Substitutions in a nanobody modelled against an acyl dehydratase

The starting design was a 116-residue nanobody (VHH) that lay across a surface of β-strands on its target, an acyl dehydratase from unclassified Gammaproteobacteria. All structures, and every judgement of whether binding rose, fell or held, were computed rather than measured. Residues are numbered sequentially along each chain, not by an antibody scheme.

Target sequence: MTLLQDEINIGDSYQEQVCENLSRTQIVMYAGASGDYNPLHTDEIYTKEIAGYPSVFAHGMLSMGMTGKMLTNFVGDGNLTYYGVRFTAQVFPGATLTAKATITNIRDDNGTKIADLEISTLDQEGVEVIKGKASAKVN

Starting nanobody sequence: EVKLVESGGGLVQPGGSLRLSCAASGSTRDILTMGWYRQTPGKQRDLVADIFGEVVTNYGDSVKGRFTISRDNTKNTVYLQMNSLKPEDTAVYYCYGMDVNSRNYWGQGTQVTVSS

Computed backbone of the complex, before any changes:
């Protein structure tokens, strides 16, 4: 889906399930791709016995990447000009995530029309795991 | 199939209050966003408010501070508390739901009329 200049309004939104039943394999693959080998994401024994968590959990950036898939589906490839988030809860294996973007402002930036977006990602229990903002060019 | 049924509309004086309810039935498991749009004759539907999950809310500028959306997931019901009503709030109010694939579902609408 791509934003259309004459068809967008403040309050327009898009949501997408970006992950179903997150696997430990997905977390391991992200560790390899990113180079982030923190044992909280990779070492079940360390995470449970030393750090005191129920299991390994996803990198915040993995969840941000999955949320970003929803954003690029909404605004179109190449149009995203800003994307920033806070990680507000851990994401454990088995999680199902749904991400939503809402247009909160439409502005002119040196002749380019920009949509500002609020972002939230919820897990299967309704817990917010990502809260953020983005901006995208509107064609 | 998802079915949305609104209630609580009616005639009210300026400055008054109304509470709209919308009950969802059918395959509601994947309906994570519910909310309200309104429409006056000759215009497109405008967002009034929506709620994502139970706590992530968004409001149209003209109703912010006067209307409050809330949701009871145990009853699959969304509520719109409308305070300080103005003649400009007169419209047909449509409940809507959005599933995890951004498909929208609409109620039949309920009339709200704000008039002396």
């Amino acid at each position: 889906m791509t934003l259309l200049q004459d068809e967008i309004n403040i309050g327009d939104s898009y949501q997408e399930q970006v992950c179903e039943n997150l696997s430990r394999t997905q977390i391991v693959m992200y560790a390899g791709a990113s180079g982030d080998y923190n044992p909280l994401h990779t070492d079940e024994i360390y995470t449970k016995e030393i750090a005191g968590y129920p299991s390994v959990f996803a990198h915040g950036m993995l969840s941000m990447g999955m949320t970003g898939k929803m954003l690029t589906n909404f605004v179109g490839d190449g149009n995203l000009t800003y994307y920033g988030v806070r990680f507000t809860a851990q994401v454990f294996p088995g999680a199902t995530l749904t991400a939503k973007a809402t247009i909160t402002n439409i502005r002119d930036d040196n002749g380019t029309k920009i949509a500002d977006l609020e972002i939230s990602t919820l897990d299967q229990e309704g817990v917010e795991v990502i809260k953020g903002k983005a901006s995208a060019k509107v064609n | 199939e998802v079915k949305l049924v609104e209630s609580g509309g009616g005639l009210v004086q300026p400055g008054g209050s109304l509470r709209l309810s919308c009950a969802a039935s059918g395959s509601t498991r994947d309906i994570l966003t519910m909310g309200w749009y309104r429409q006056t004759p000759g215009k497109q539907r405008d967002l009034v408010a929506d709620i994502f999950g139970e706590v992530v809310t968004n409001y149209g500028d003209s109703v912010k501070g006067r209307f409050t959306i809330s949701r009871d997931n145990t009853k699959n019901t969304v509520y719109l508390q409308m305070n300080s009503l103005k003649p400009e709030d007169t419209a047909v109010y449509y409940c809507y739901g959005m599933d995890v694939n951004s498909r929208n579902y609409w109620g039949q609408g309920t009339q709200v009329t704000v008039s002396s």

The binder's CDR3 ran along a target strand: the backbones of Met98 and Asp99 hydrogen-bonded to target Gln15, Val100 paired backbone to backbone with target Gln17, and Ser102 rested on target Tyr14. In CDR1, Thr33 hydrogen-bonded to target Gln15 and leaned on Lys100, while Leu32 met target Thr98. In CDR2, Asp50 formed a salt bridge with target Lys100, and Phe52 covered target Thr98, Lys100, Ser120 and Leu122. Framework Leu47 lay against target Gly11.

Round 1. In terms of predicted binding, Phe52→Tyr made the binder far inferior to the running best, at this point the starting design. The CDR2 phenylalanine had been seated among target Thr98, Lys100, Ser120 and Leu122, whereas the variant could not be placed reliably. Tyrosine adds only a hydroxyl, which may have found neither room nor a hydrogen-bond partner there.

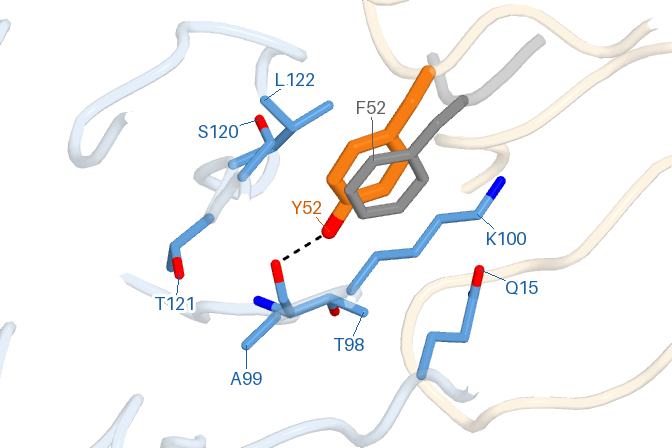
Phe52→Tyr near target Thr98, Lys100, Ser120 and Leu122, with the old side chain in gray, the new one in orange and target residues in blue. These views use one predicted model apiece and draw its polar contacts as dashes; the text follows the consensus of the predictions, so the two can differ.

Round 2. This round looked at Thr33→Met, and the predicted call was a large reduction in binding. The CDR1 threonine had hydrogen-bonded to target Gln15 and lain against Lys100; with methionine, no dependable complex emerged. The longer side chain lacks a hydroxyl, so both a lost polar contact and crowding were plausible causes.

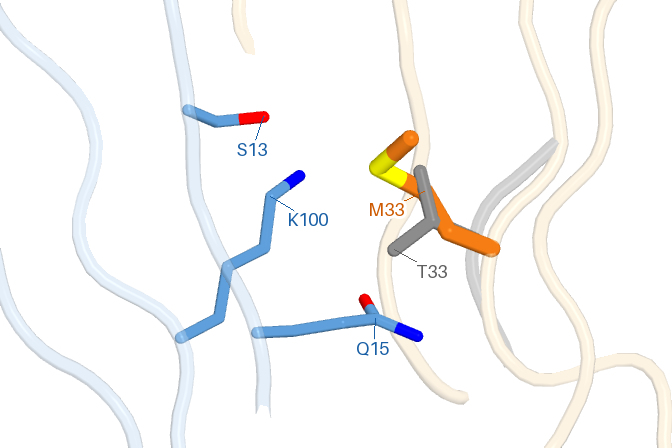
Thr33→Met laid onto the earlier design's pose, beside target Ser13, Gln15 and Lys100.

Round 3. The Phe52→Gln variant lost much of its predicted affinity, and its position on the target became uncertain. A flexible, polar amide was probably a poor replacement for a flat ring lying against target Leu122 and the hydrocarbon portions of Thr98 and Lys100.

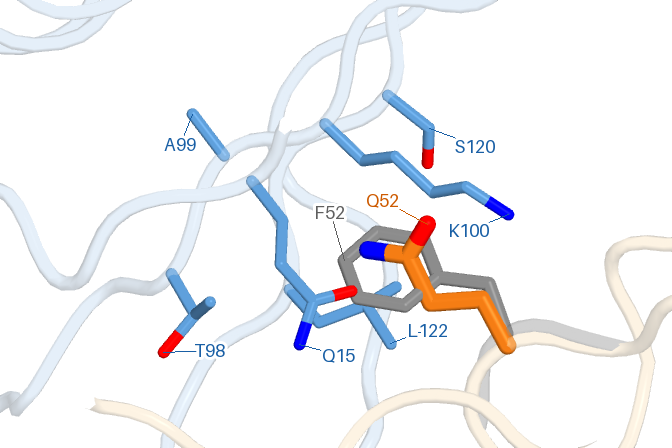
Phe52→Gln laid onto the earlier design's pose, near target Thr98, Lys100, Ser120 and Leu122.

Round 4. For binding the target, Phe52→Ala was expected to leave the binder far inferior to the running best. No trustworthy binding mode remained, presumably because a methyl group left the patch around target Leu122 uncovered. With rounds 1 and 3, this suggested that the site needed both the size and the nonpolar character of phenylalanine.

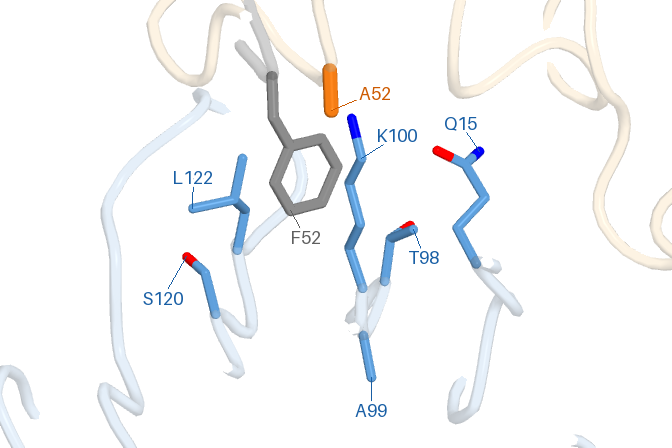
Phe52→Ala with target Thr98, Ala99, Lys100, Ser120 and Leu122.

Round 5. Gly53→Lys was examined next, and it was predicted to reduce binding sharply. The CDR2 glycine had only grazed target Leu122, and the lysine variant gave no convincing complex. A long, charged chain may have been hard to accommodate beside that leucine, or the loop may have relied on glycine's backbone freedom.

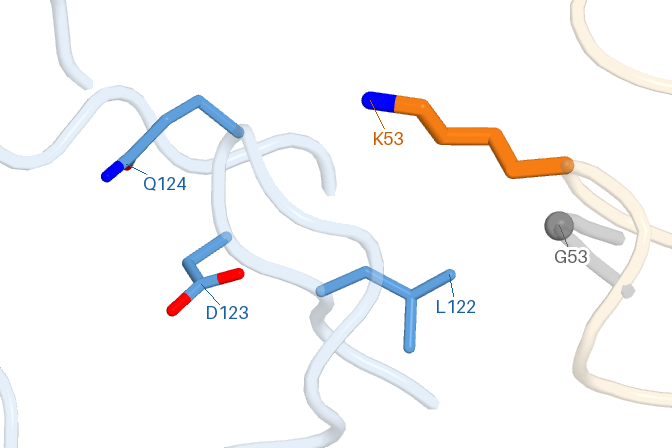
Gly53→Lys beside target Leu122, Asp123 and Gln124.

Round 6. The Ser102→Tyr variant suffered a large loss of computed affinity. The small CDR3 serine had fitted against target Tyr14, but the variant could not be docked with any certainty. Although aromatic rings can stack, there was probably too little space for another so close to the target strand.

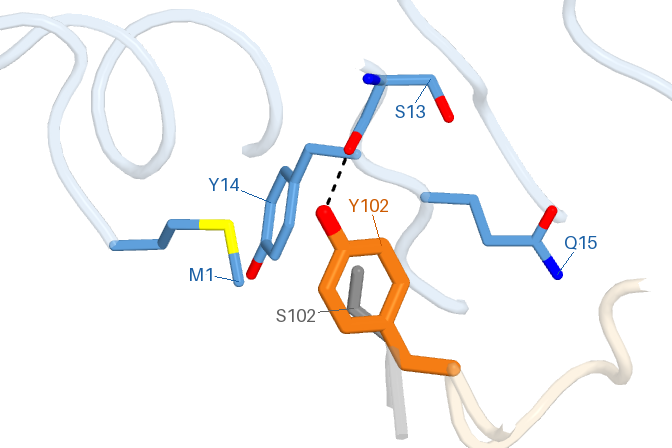
Ser102→Tyr near target Ser13, Tyr14 and Gln15.

Round 7. In modelled binding, Leu32→Val made the binder superior to the running best, and it was carried forward. The CDR1 leucine had pressed on target Thr98, whereas valine only brushed target Gln15 and Leu122. Meanwhile, binder Phe52 gained contact with target Ala99. The shorter side chain may have allowed the nearby ring to settle more closely on the strands.

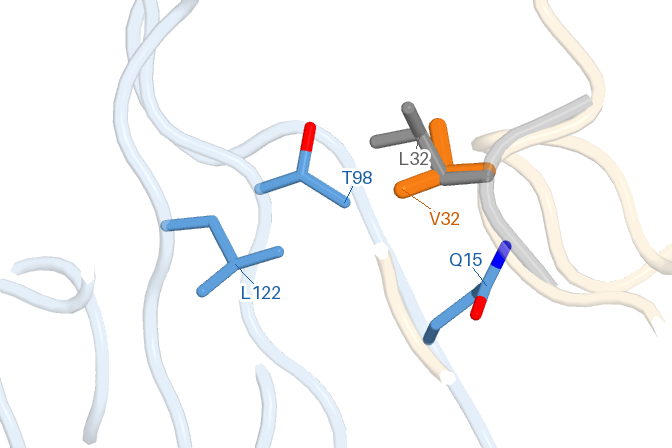
Leu32→Val among target Gln15, Thr98 and Leu122.

Round 8. This round looked at Met98→Arg, for which the predicted call was much weaker binding. In the running best, the CDR3 methionine lay against target Ser13 and Gln15 and hydrogen-bonded to Gln15 through its backbone. With arginine, the arrangement of the complex was unresolved. Its bulky, charged tip was likely a poor fit where a neutral chain had nestled.

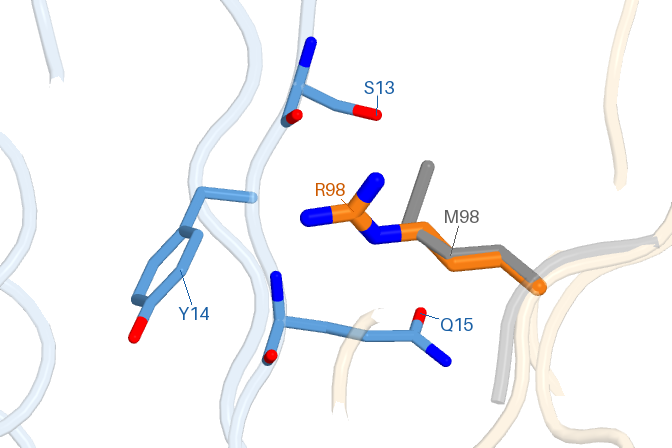
Met98→Arg laid onto the earlier design's pose, along target Ser13, Tyr14 and Gln15.

Round 9. The Asn58→Tyr variant gained predicted affinity and became the running best. The CDR2 asparagine had scarcely reached target Thr102, while tyrosine spread over target Gly11, Thr102 and Thr104. An exposed glycine backbone and threonine methyl groups offer a shallow surface suited to a broad ring, and covering it probably accounted for the gain.

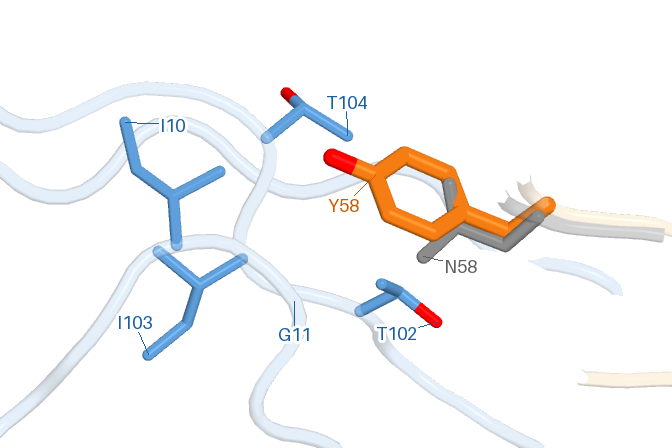
Asn58→Tyr near target Gly11, Thr102 and Thr104.

Round 10. As to binding, Ser102→Val presumably made the binder far inferior to the running best, in which the serine rested on target Tyr14 and also hydrogen-bonded to the backbone of target Gln15. The variant found no credible placement. Valine is branched and has no hydroxyl; taken with round 6, the result suggested a need for a side chain both small and polar.

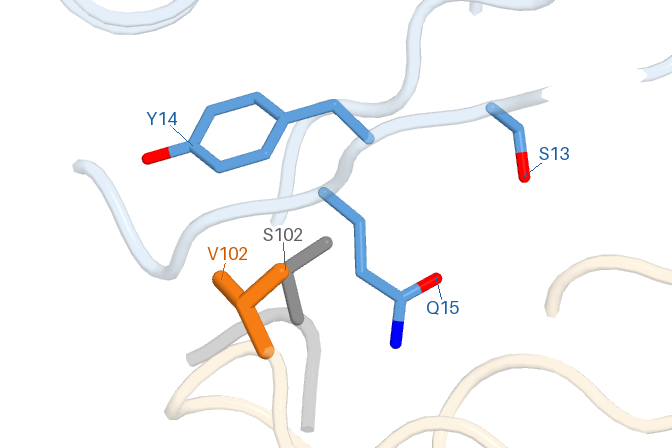
Ser102→Val laid onto the earlier design's pose, next to target Ser13, Tyr14 and Gln15.

Round 11. Glu54→Ala and Val55→Thr were examined together in CDR2. The pair was predicted to enhance binding, and both were carried forward. Position 54 had no lasting contact with the target before or after, and position 55 merely skimmed target Gly126 in either form. The contacts therefore did not explain the gain, and neither substitution could be credited alone.

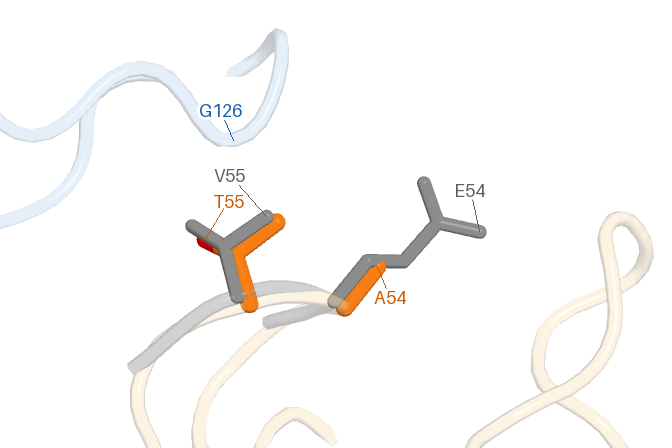
Glu54→Ala and Val55→Thr, shown with target Gly126.

Round 12. The Gly53→Ala variant lost affinity in the prediction and was not retained. Like glycine, alanine only grazed target Leu122. Elsewhere, binder Tyr37 gained a hydrogen bond to target Asp12, but Phe52 lost contact with target Ala99 and Tyr58 with target Thr104. Even a methyl group apparently shifted the seating of CDR2, consistent with the larger predicted penalty for lysine.

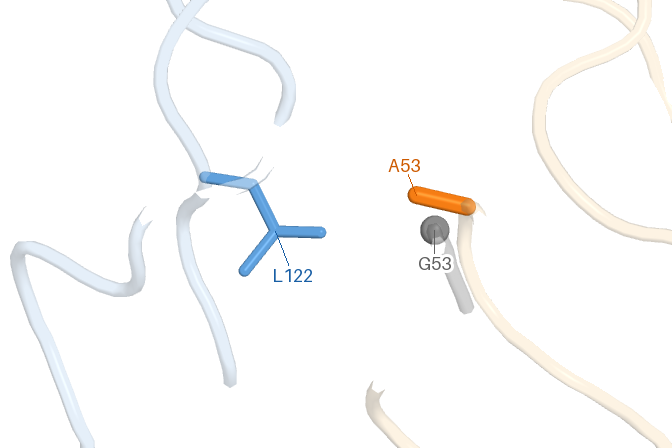
Gly53→Ala beside target Leu122.

Round 13. In terms of computed binding, Thr33→Ile with Tyr58→His made the binder far inferior to the running best, and no reliable complex was obtained. Isoleucine could not supply threonine's hydrogen bond to target Gln15, and histidine offered a smaller, more polar ring to target Gly11, Thr102 and Thr104. Their effects could not be separated, although round 2 had also pointed to a preference for threonine at position 33.

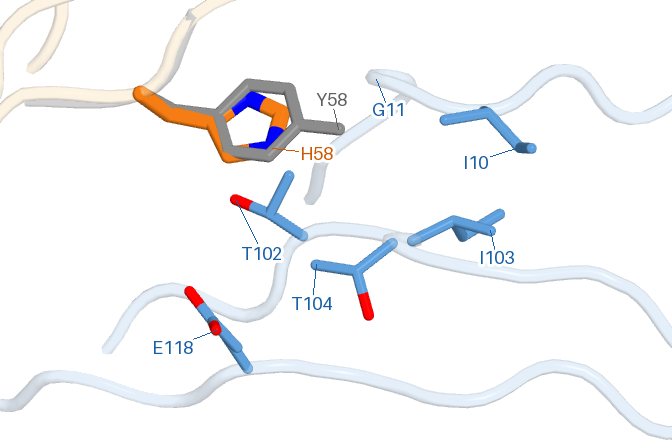
Tyr58→His laid onto the earlier design's pose, near target Gly11, Thr102 and Thr104.

Round 14. This round looked at Asp99→Ala in CDR3, and the predicted call was reduced binding. The backbone hydrogen bond to target Gln15 persisted with alanine, so the contacts gave no explanation. The aspartate side chain may have helped to hold the loop in shape.

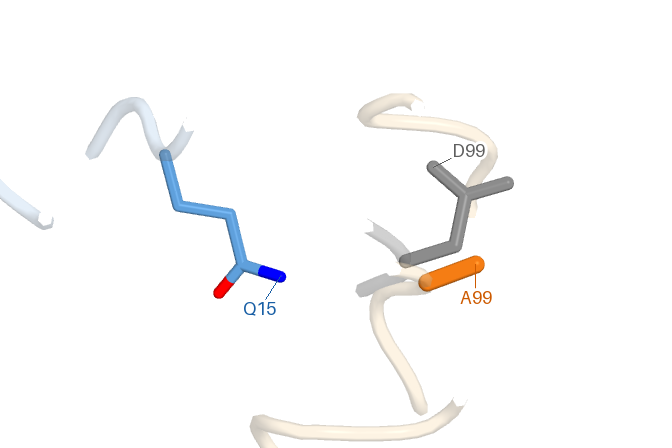
Asp99→Ala next to target Gln15.

Round 15. The Tyr58→Thr variant was predicted to lose affinity. Tyrosine had covered target Gly11, Thr102 and Thr104, but threonine made only glancing contact with Thr102, much as the original asparagine had. A new hydrogen bond from binder Gln44 to target Asn9 did not compensate, which supported the inference that the ring's reach mattered.

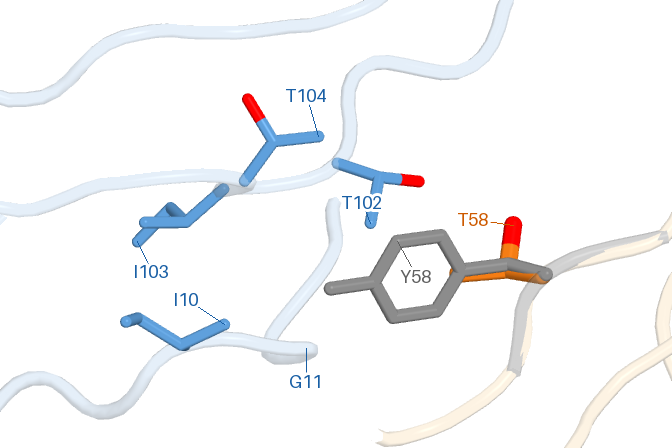
Tyr58→Thr near target Gly11, Thr102 and Thr104.

Round 16. For binding the target, Val56→Arg was expected to make the binder far inferior to the running best. The CDR2 valine had lightly touched target Ser120, Leu122 and Glu128, and the variant could not be positioned with confidence. Arginine might in principle have paired with Glu128, but its bulk may instead have crowded the patch occupied by binder Phe52.

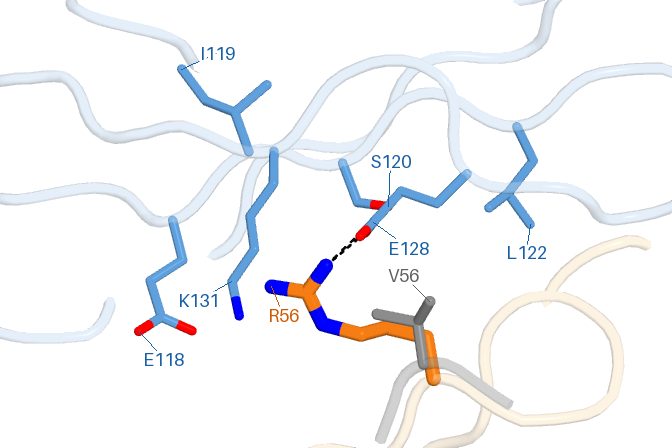
Val56→Arg near target Ser120, Leu122, Glu128 and Lys131.

The best design overall was that of round 11, carrying Leu32→Val, Glu54→Ala, Val55→Thr and Asn58→Tyr. It was predicted to bind far better than the starting design, and its interface was modelled with confidence.

Final nanobody sequence: EVKLVESGGGLVQPGGSLRLSCAASGSTRDIVTMGWYRQTPGKQRDLVADIFGATVTYYGDSVKGRFTISRDNTKNTVYLQMNSLKPEDTAVYYCYGMDVNSRNYWGQGTQVTVSS

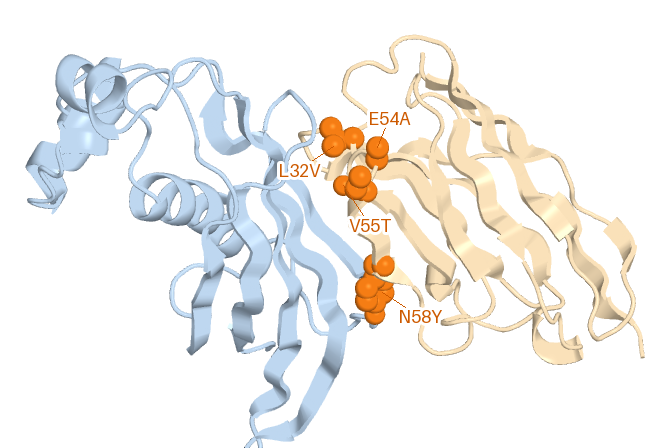
The whole final complex, with the target in pale blue, the binder in pale orange and the side chains that differ from the start as orange spheres.

For this target, the predictions favored aromatic cover of the strand surface: binder Phe52 over target Thr98, Ala99, Lys100, Ser120 and Leu122, and binder Tyr58 over target Gly11, Thr102 and Thr104. Along the strand from target Tyr14 to Gln17, they favored a hydroxyl-bearing Thr33, a neutral Met98, Asp99 rather than alanine, and a small, polar Ser102, all of which hydrogen-bonded to target Gln15 through side chain or backbone. The Asp50 salt bridge to target Lys100, the Val100 backbone pairing with target Gln17 and the Leu47 contact with target Gly11 persisted, but those binder positions were never varied.

Around Phe52, the predictions favored compact residues, namely Val32, Gly53 and Val56, while Ala54 and Thr55 were supported only as a pair. They argued against replacing Phe52, even with tyrosine, against small side chains at position 58, against larger ones at 33, 53 and 102, and against long, positively charged ones at 53, 56 and 98.